The binder, a nanobody, covers a surface of strands and loops on a bacterial DUF1653 domain-containing protein, where lysines, arginines and glutamates lie among aromatic side chains.

Target sequence: MNCKRTIMQGQKYRHFKGKEYLVLYIAKHSETLEDLVVYQALYGERGIWVRPLEMFIEQVELEGRLVNRFEEL

Starting nanobody: QVKLEESGGGLVQAGGSLRLSCAASGSTINKYDVGWFRQAPGKEREFVADIEGFIGSPYYADSVKGRFTIYRDNYKNTVYLQMNSLKPEDTAVYYCNAEDRRTNPDYWGQGTQVTVSS

Modelled complex:
């Protein structure tokens, strides 16, 4: 309920390392009921990953500043 | 939690080579996406390369692709960055970074200076 960012199915995101991903689905964990982001790398072998929504929208510290781990394109 | 220690920086002529090492302790480096960022004076820290944990692929920034090679030695618990065909533009402090896809926060080394002279 404190989701401050909207993550959109079908939208591309750039990781703070410059890697690009496509969000395929927003799913729900069957036991914990937390939202999960299902996303696919647009590089390499195009692996499919899953991450809790809260971790997907979190910020990371870079040079003492907070930046989004994933930024919408 | 993992602790990272960089080494291998130094002064080198343009066109030369260096190999950076990022040795990990406190955890198995294989569990993380481990790689390098760099920061030149007056510029923002920029991504250079990383290698995904477990059986993962290397990924390179466009500016270093074809010149730098990243690889992991799980036995030595160390990630290496082989830097070839170095340019003055590669001059920066290079920081090792370990990213865990499962948890927060990321881990950083203290940096090693690379200086490429003309």
């Amino acid at each position: 309920m404190n989701c401050k960012r909207t993550i959109m199915q079908g939208q591309k995101y750039r990781h703070f390392k410059g890697k690009e991903y496509l969000v395929l689905y927003i799913a729900k964990h069957s036991e914990t009921l937390e939202d999960l982001v299902v996303y696919q790398a647009l590089y390499g072998e195009r692996g499919i990953w899953v991450r809790p929504l809260e971790m997907f929208i979190e910020q990371v510290e870079l040079e003492g500043r907070l930046v989004n781990r994933f930024e919408e394109l | 939690q993992v602790k990272l220690e960089e080494s291998g920086g130094g002064l080198v002529q343009a066109g030369g080579s260096l190999r950076l090492s990022c040795a990990a302790s406190g955890s198995t480096i294989n569990k993380y996406d481990v790689g390098w960022f760099r920061q030149a004076p007056g510029k923002e820290r920029e991504f250079v390369a990383d290698i995904e944990g477990f059986i993962g692929s290397p990924y390179y920034a466009d500016s270093v692709k074809g010149r730098f090679t990243i690889y992991r030695d799980n036995y030595k618990n160390t990630v290496y960055l082989q830097m070839n065909s170095l340019k003055p533009e590669d001059t920066a402090v290079y920081y090792c970074n370990a990213e865990d896809r499962r948890t927060n926060p990321d881990y950083w080394g203290q940096g090693t200076q690379v200086t490429v002279s003309s």

Numbering runs sequentially along each chain and follows no antibody scheme. Every structure here is predicted, and every binding outcome is computed from those structures rather than measured.

At the start, the binder's CDR2 loop meets target K17, K19 and Y43, while CDR3 reaches target H15, F16, K17, W49, R51, E58 and R69. The framework lies against target F16, K17, L62 and E63. Each candidate is built from and compared with the working design, the best one so far.

Problem: What does I29V+G53A do to the starting nanobody?

Solution: The pair is predicted to be tolerated, without clear gain, and is not kept. Binder position 29 in CDR1 has no lasting target contact with either side chain, and A53 in CDR2 only grazes target W49. Small shifts elsewhere, including a salt bridge from binder E99 to target R51, bring no net benefit.

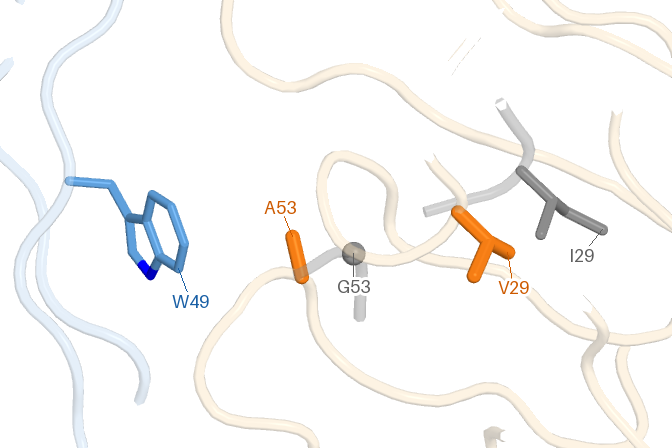
G53A and I29V are shown with target W49, with old side chains in gray, new ones in orange and the target in blue. Here and below, any dashes link polar atoms that lie close in one sampled model; the discussion ignores those that don't recur across predictions.

Problem: How does S57T+R101L fare?

Solution: Predicted affinity falls sharply, and the binder can no longer be placed reliably. Binder S57 has no regular partner, whereas R101 in CDR3 rests against target W49 and makes a backbone hydrogen bond with target R51. Losing the long arginine is the likelier cause, though it is not tested alone.

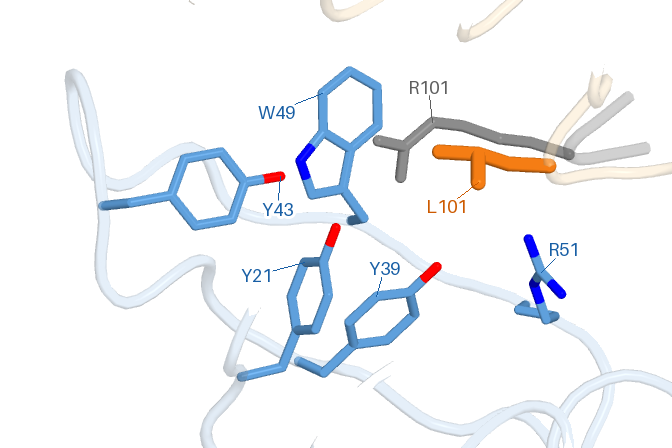
R101L is shown with target Y21, Y39, Y43, W49 and R51.

Problem: What follows from E99L+T103N+N104W+D106E, all in CDR3?

Solution: The modelled interaction gets much weaker, with no dependable pose. In the working design, binder E99 forms salt bridges with target K17 and R69, and binder N104 and D106 also bond to R69; T103 just brushes target M55. Leucine removes a charge and tryptophan adds bulk, so together the substitutions plausibly break up this polar network.

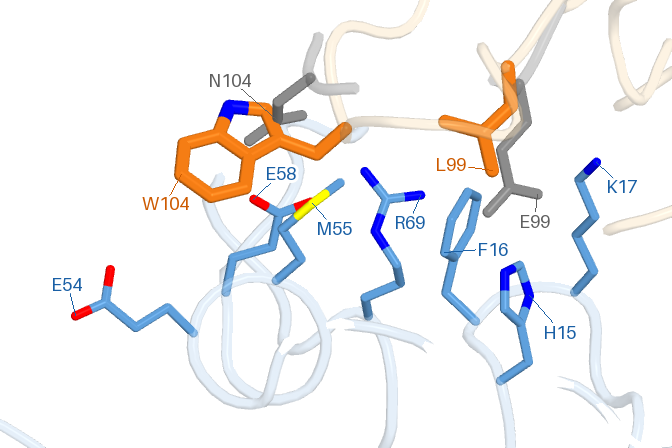
N104W and E99L are overlaid on the earlier pose, near target H15, F16, K17, E58 and R69.

Problem: Where does N30I+R101L leave predicted affinity?

Solution: It falls, and the binding position becomes uncertain. Binder N30 in CDR1 has no stable contact to lose. Leucine again replaces the arginine lying against target W49, which adds to the suspicion that it suits binder position 101 poorly.

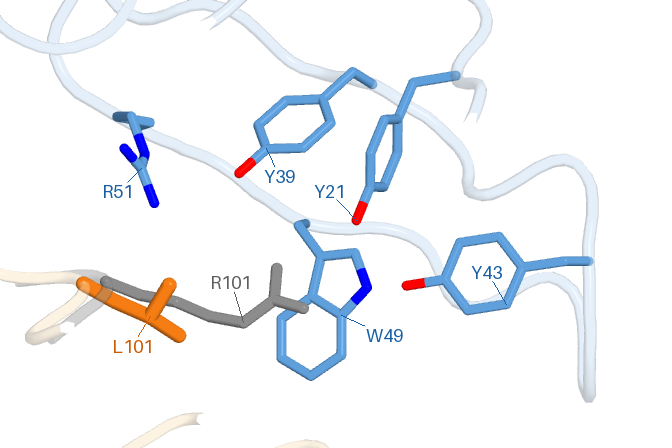
R101L appears among target Y21, Y39, Y43, W49 and R51.

Problem: What is the effect of I29V+P105R?

Solution: This candidate is predicted to bind far more tightly and becomes the working design. Neither position holds a target contact, before or after. However, the neighbouring binder N104 gains hydrogen bonds to target R51 and the backbone of target M55, and settles against M55. Removing a rigid proline may let CDR3 seat N104 better, although P105R is never tried by itself.

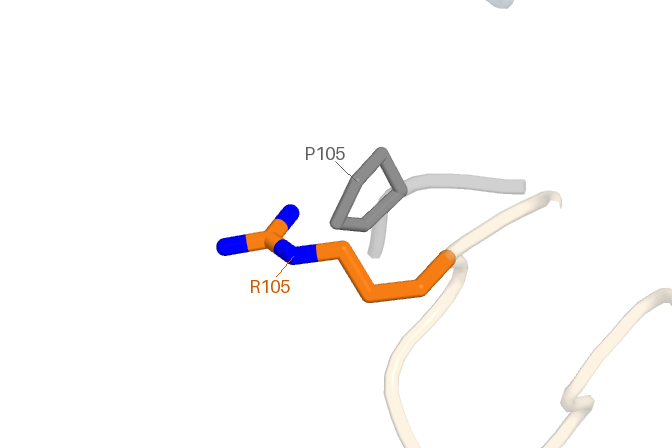
P105R is shown with no target residue close enough to draw.

Problem: How does the model respond to D50S+T103I?

Solution: The pair is predicted to be very damaging. Binder D50 in CDR2 forms salt bridges with target K17 and K19, while serine manages only a hydrogen bond to K19. Binder position 103 skims target M55 either way. Although binder D33 and N97 gain hydrogen bonds to K17, E99 loses its packing against target F16 and K17. The lysines appear to favor a negative partner.

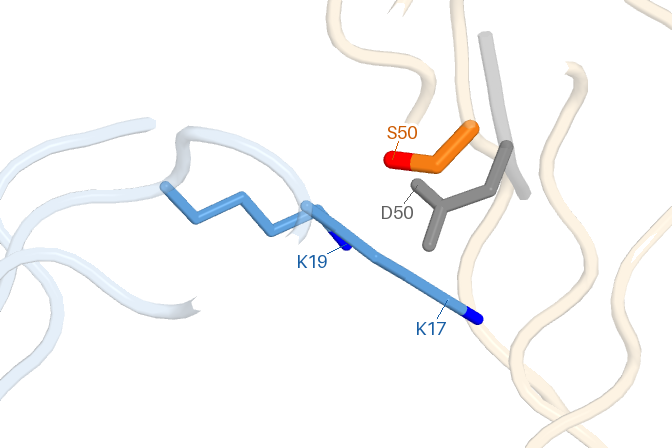
D50S is shown beside target K17 and K19.

Problem: What happens with D50F+N104T?

Solution: By the model, the candidate is much less likely to bind, and its pose is unresolved. Phenylalanine cannot balance the charge of the target lysines. Binder N104 by now hydrogen bonds to target R51, E58, R69 and the M55 backbone, a network that the shorter, branched threonine probably cannot reproduce.

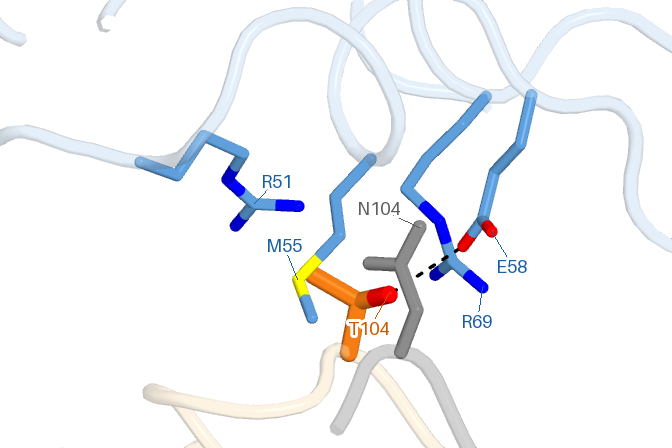
N104T is shown with target R51, M55, E58 and R69.

Problem: How does V34T+E52F+F54G+S57T compare with the working design?

Solution: Predicted affinity rises, and all four substitutions are carried forward. Binder E52 in CDR2, initially hydrogen bonded to target Y43, has no consistent partner by this stage, whereas F52 lies against target W49. Binder positions 34, 54 and 57 make no sustained contact before or after. Aromatic packing is a plausible contributor, but the gain belongs to the whole set.

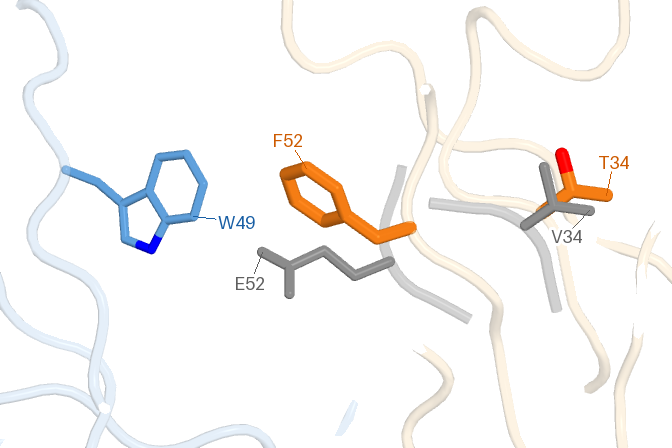
E52F and V34T are shown with target W49.

Problem: What does D50R+N104Y do?

Solution: The modelled interaction weakens greatly, leaving no trustworthy pose. Arginine puts a positive charge where binder D50 pairs with target K17 and K19, so repulsion is likely. Tyrosine may also be too large for the site that binder N104 occupies.

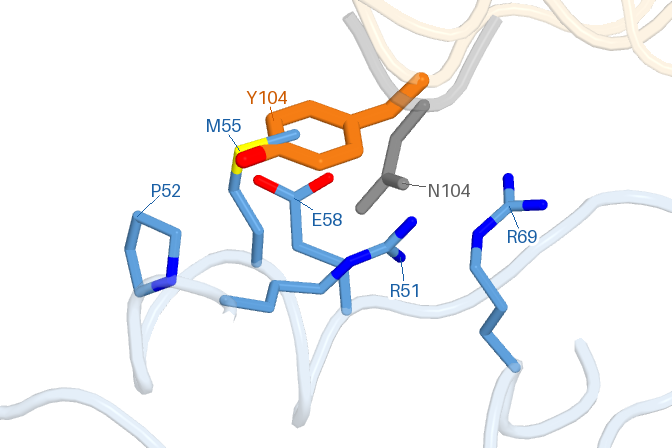
N104Y is overlaid on the earlier pose, with target R51, P52, M55, E58 and R69.

Problem: What is expected of K31N+T34I+F52E+I55T?

Solution: Predicted affinity stays about level, and the working design is retained. Binder positions 31, 34 and 55 have no persistent target contact in either form. Glutamate at 52 leans on target W49 as phenylalanine does, and binder R101 picks up packing there too. An aromatic ring at 52 therefore seems dispensable, at least alongside these substitutions.

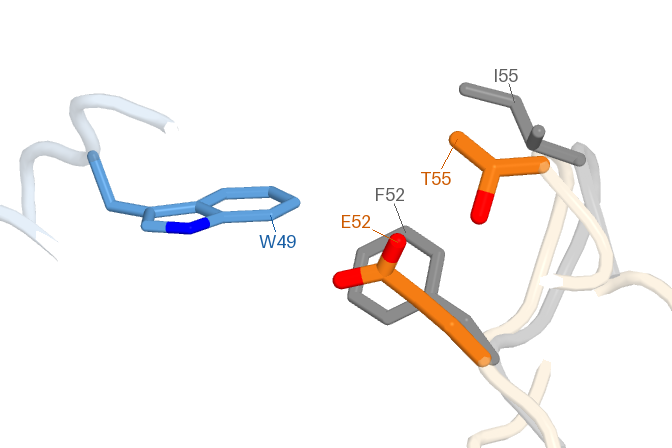
F52E and I55T are shown with target W49.

Problem: How does D50H+Y59D+N104G+D106S turn out?

Solution: It is predicted to bind far more weakly, with no reliable placement. The binder gives up the acids that pair with target K17, K19 and R69, the Y59 ring that covers target K19 and Y43, and the N104 amide. Any of these losses could matter, and their shares cannot be separated.

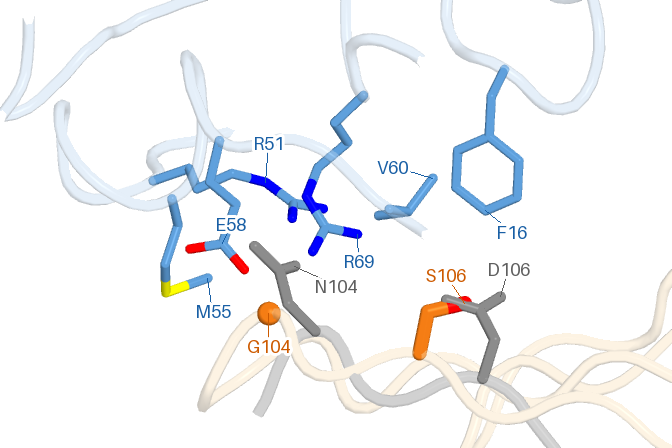
N104G and D106S appear with target F16, R51, M55, E58, V60 and R69.

Problem: What comes of F52D+T57S in CDR2?

Solution: The modelled interaction gets weaker despite new contacts. Binder D52 trades packing on target W49 for a salt bridge to K19 and a hydrogen bond to Y43, while S57 grazes target E45. Binder Y59 gains contact with target G18, but R101 now sits near the like-charged target K19. Lost packing and that repulsion may outweigh the added polar bonds.

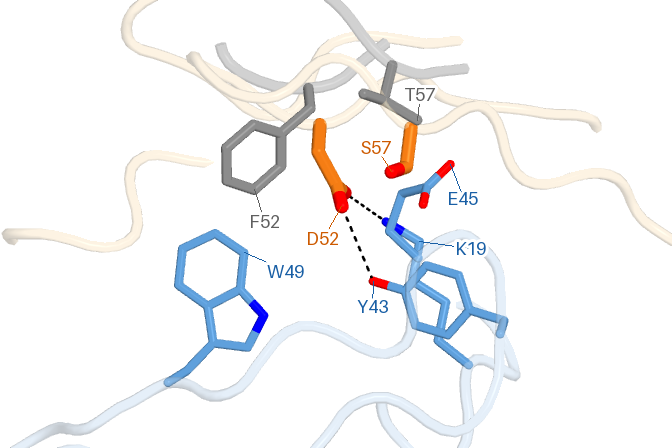
F52D and T57S are shown with target K19, Y43, E45 and W49.

Problem: How does F52Y+Y59W+E99R+R101M affect the prediction?

Solution: Expected affinity drops steeply, and no clear pose emerges. Binder positions 52 and 59 stay aromatic, and R101 now only brushes target R51 and M55 in the working design. The charge reversal is the leading suspect, since it places arginine where binder E99 bridges the positive target residues K17 and R69.

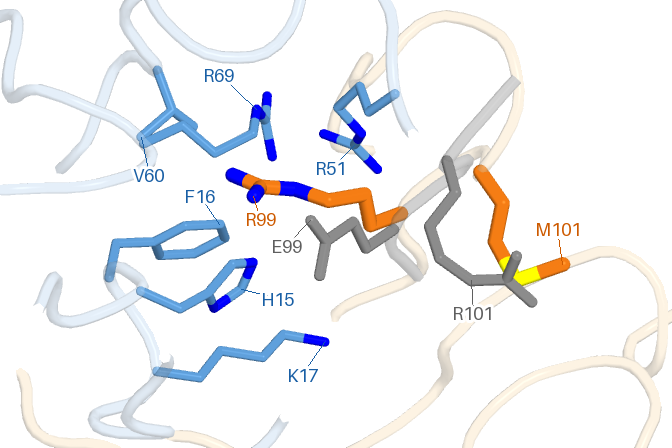
E99R and R101M are overlaid on the earlier pose, near target H15, F16, K17, R51 and R69.

Problem: What is the outcome of D33Y+F52H+E99S+N104Y?

Solution: The set is predicted to be severely damaging, and its geometry is uncertain. Binder D33 scarcely reaches target K17 and F52 rests on W49, while E99 and N104 are extensively bonded. Serine lacks the reach and charge of glutamate, and tyrosine lacks the compact amide of asparagine, which could undo both CDR3 anchors.

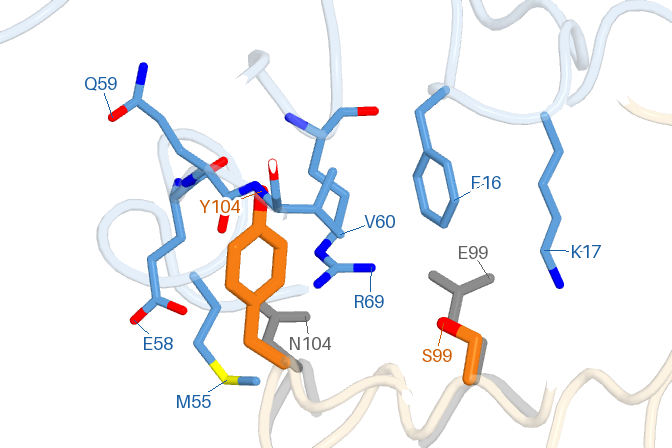
N104Y and E99S are laid onto the earlier pose, with target F16, K17, M55, E58 and R69.

Problem: Where does D33M+Y59L+R101Q+N104V stand?

Solution: The model finds it far less likely to bind and cannot settle on a pose. Binder D33 and R101 have only glancing contacts to lose. More probably, the cost comes from valine, whose side chain cannot hydrogen bond as N104 does, or from removing the Y59 ring from target K19 and Y43.

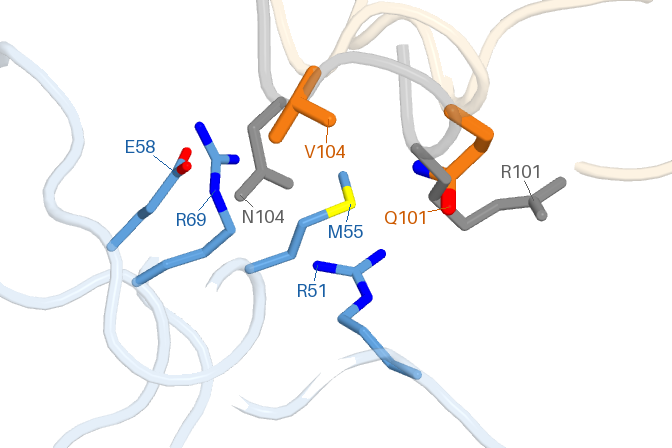
N104V and R101Q are shown with target R51, M55, E58 and R69.

Problem: What results from D50L+Y59H+E99D+R102I?

Solution: Computed affinity falls a long way, without a credible pose. Leucine removes the charge facing target K17 and K19, and histidine offers a smaller ring than binder Y59. Aspartate keeps the charge of binder E99 but may be too short to span its partners. Binder R102 only skims target M55, so it seems a less likely cause.

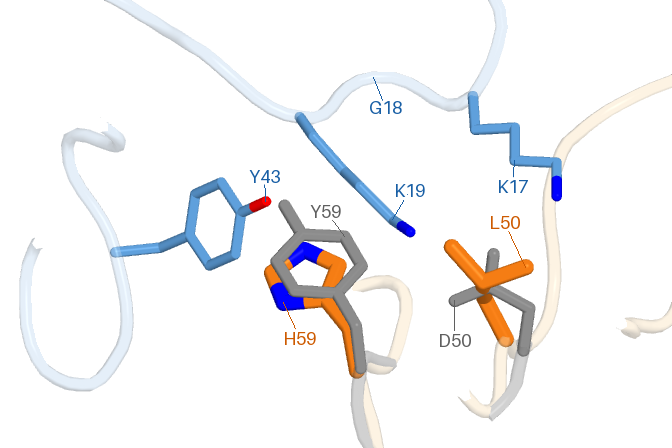
Y59H and D50L are overlaid on the earlier pose, beside target K17, G18, K19 and Y43.

Problem: How is D33W+F52V+T103A+N104E predicted to behave?

Solution: It is expected to bind much more weakly, and its placement is doubtful. Binder D33 and T103 touch the target only lightly, and valine at 52 offers target W49 less surface. Glutamate at 104 cannot donate hydrogen bonds as asparagine does, and it might repel target E58 despite the arginines nearby.

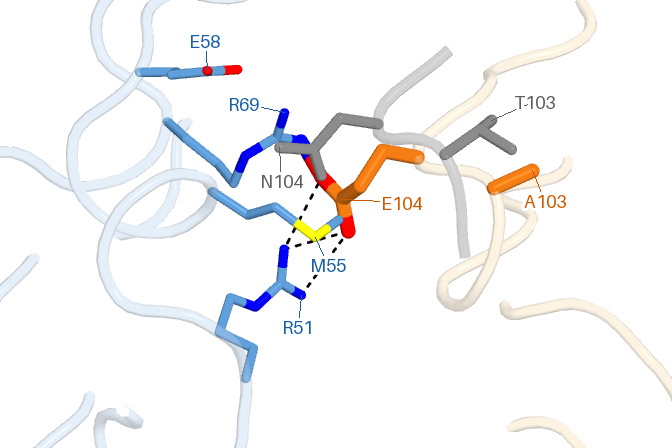
N104E and T103A appear with target R51, M55, E58 and R69.

Problem: What does E99G+R102D+T103L+N104K do in CDR3?

Solution: The modelled interaction becomes far weaker, with no well-defined arrangement. Binder R102 and T103 are marginal neighbours of target M55. Glycine, however, deletes the E99 side chain and its salt bridges, and lysine at 104 would bring positive charge close to target R51 and R69. Both plausibly contribute.

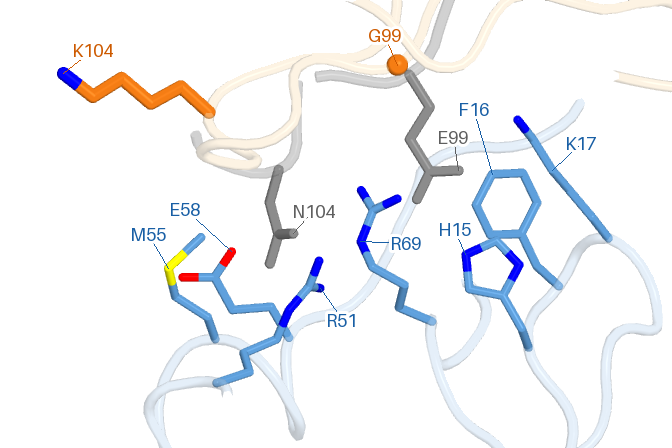
N104K and E99G are laid onto the earlier pose, near target H15, K17, R51, E58 and R69.

Problem: How does D33W+N104M fare?

Solution: The pair is predicted to be highly damaging, and the model gives no secure pose. Methionine is flexible but cannot replace the side-chain hydrogen bonds of binder N104. Tryptophan at binder position 33 might also crowd target K17, which aspartate only just reaches.

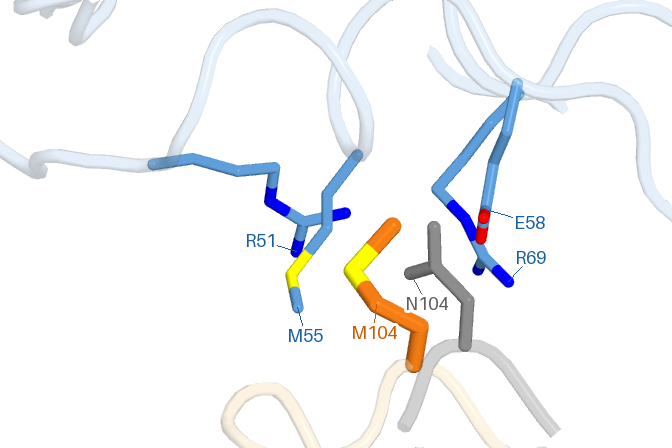
N104M is shown with target R51, M55, E58 and R69.

The best design overall carries I29V+V34T+E52F+F54G+S57T+P105R. It is predicted to bind far more tightly than the starting nanobody, with moderate confidence in its modelled interface.

Final sequence: QVKLEESGGGLVQAGGSLRLSCAASGSTVNKYDTGWFRQAPGKEREFVADIFGGIGTPYYADSVKGRFTIYRDNYKNTVYLQMNSLKPEDTAVYYCNAEDRRTNRDYWGQGTQVTVSS

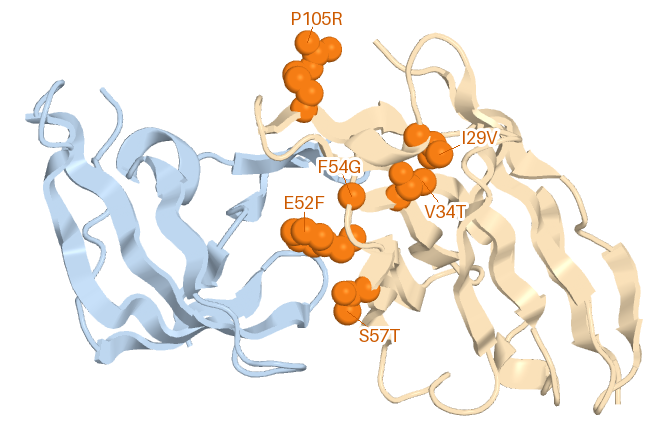
The whole final complex is shown with the target in pale blue, the binder in pale orange and the side chains that differ from the start as orange spheres.

Against this target, the predictions favor acidic side chains facing the basic patch: binder D50 for target K17 and K19, E99 for K17 and R69, and D106 for R69. They also favor asparagine at binder position 104, a small hydrogen-bond donor and acceptor amid target R51, M55, E58 and R69. Every candidate that alters one of these positions does far worse in the model, although each carries other substitutions too.

Packing surrounds this polar core. Binder Y59 covers target K19 and Y43, and position 52 appears best placed against target W49, which phenylalanine or glutamate can achieve. In the framework, which is never varied, F37 and F47 meet the target's F16 and K17 loop, W108 meets L62, Q39 and R45 bond to E63, and E44 pairs with R65.

The predicted gains come from sets of substitutions beside the main contacts, including one that replaces the proline next to N104. The predictions favor avoiding neutral or positive residues at binder positions 50 and 99, leucine at 101 and any exchange of the N104 amide, and they give no support to trading contact with target W49 for extra polar bonds.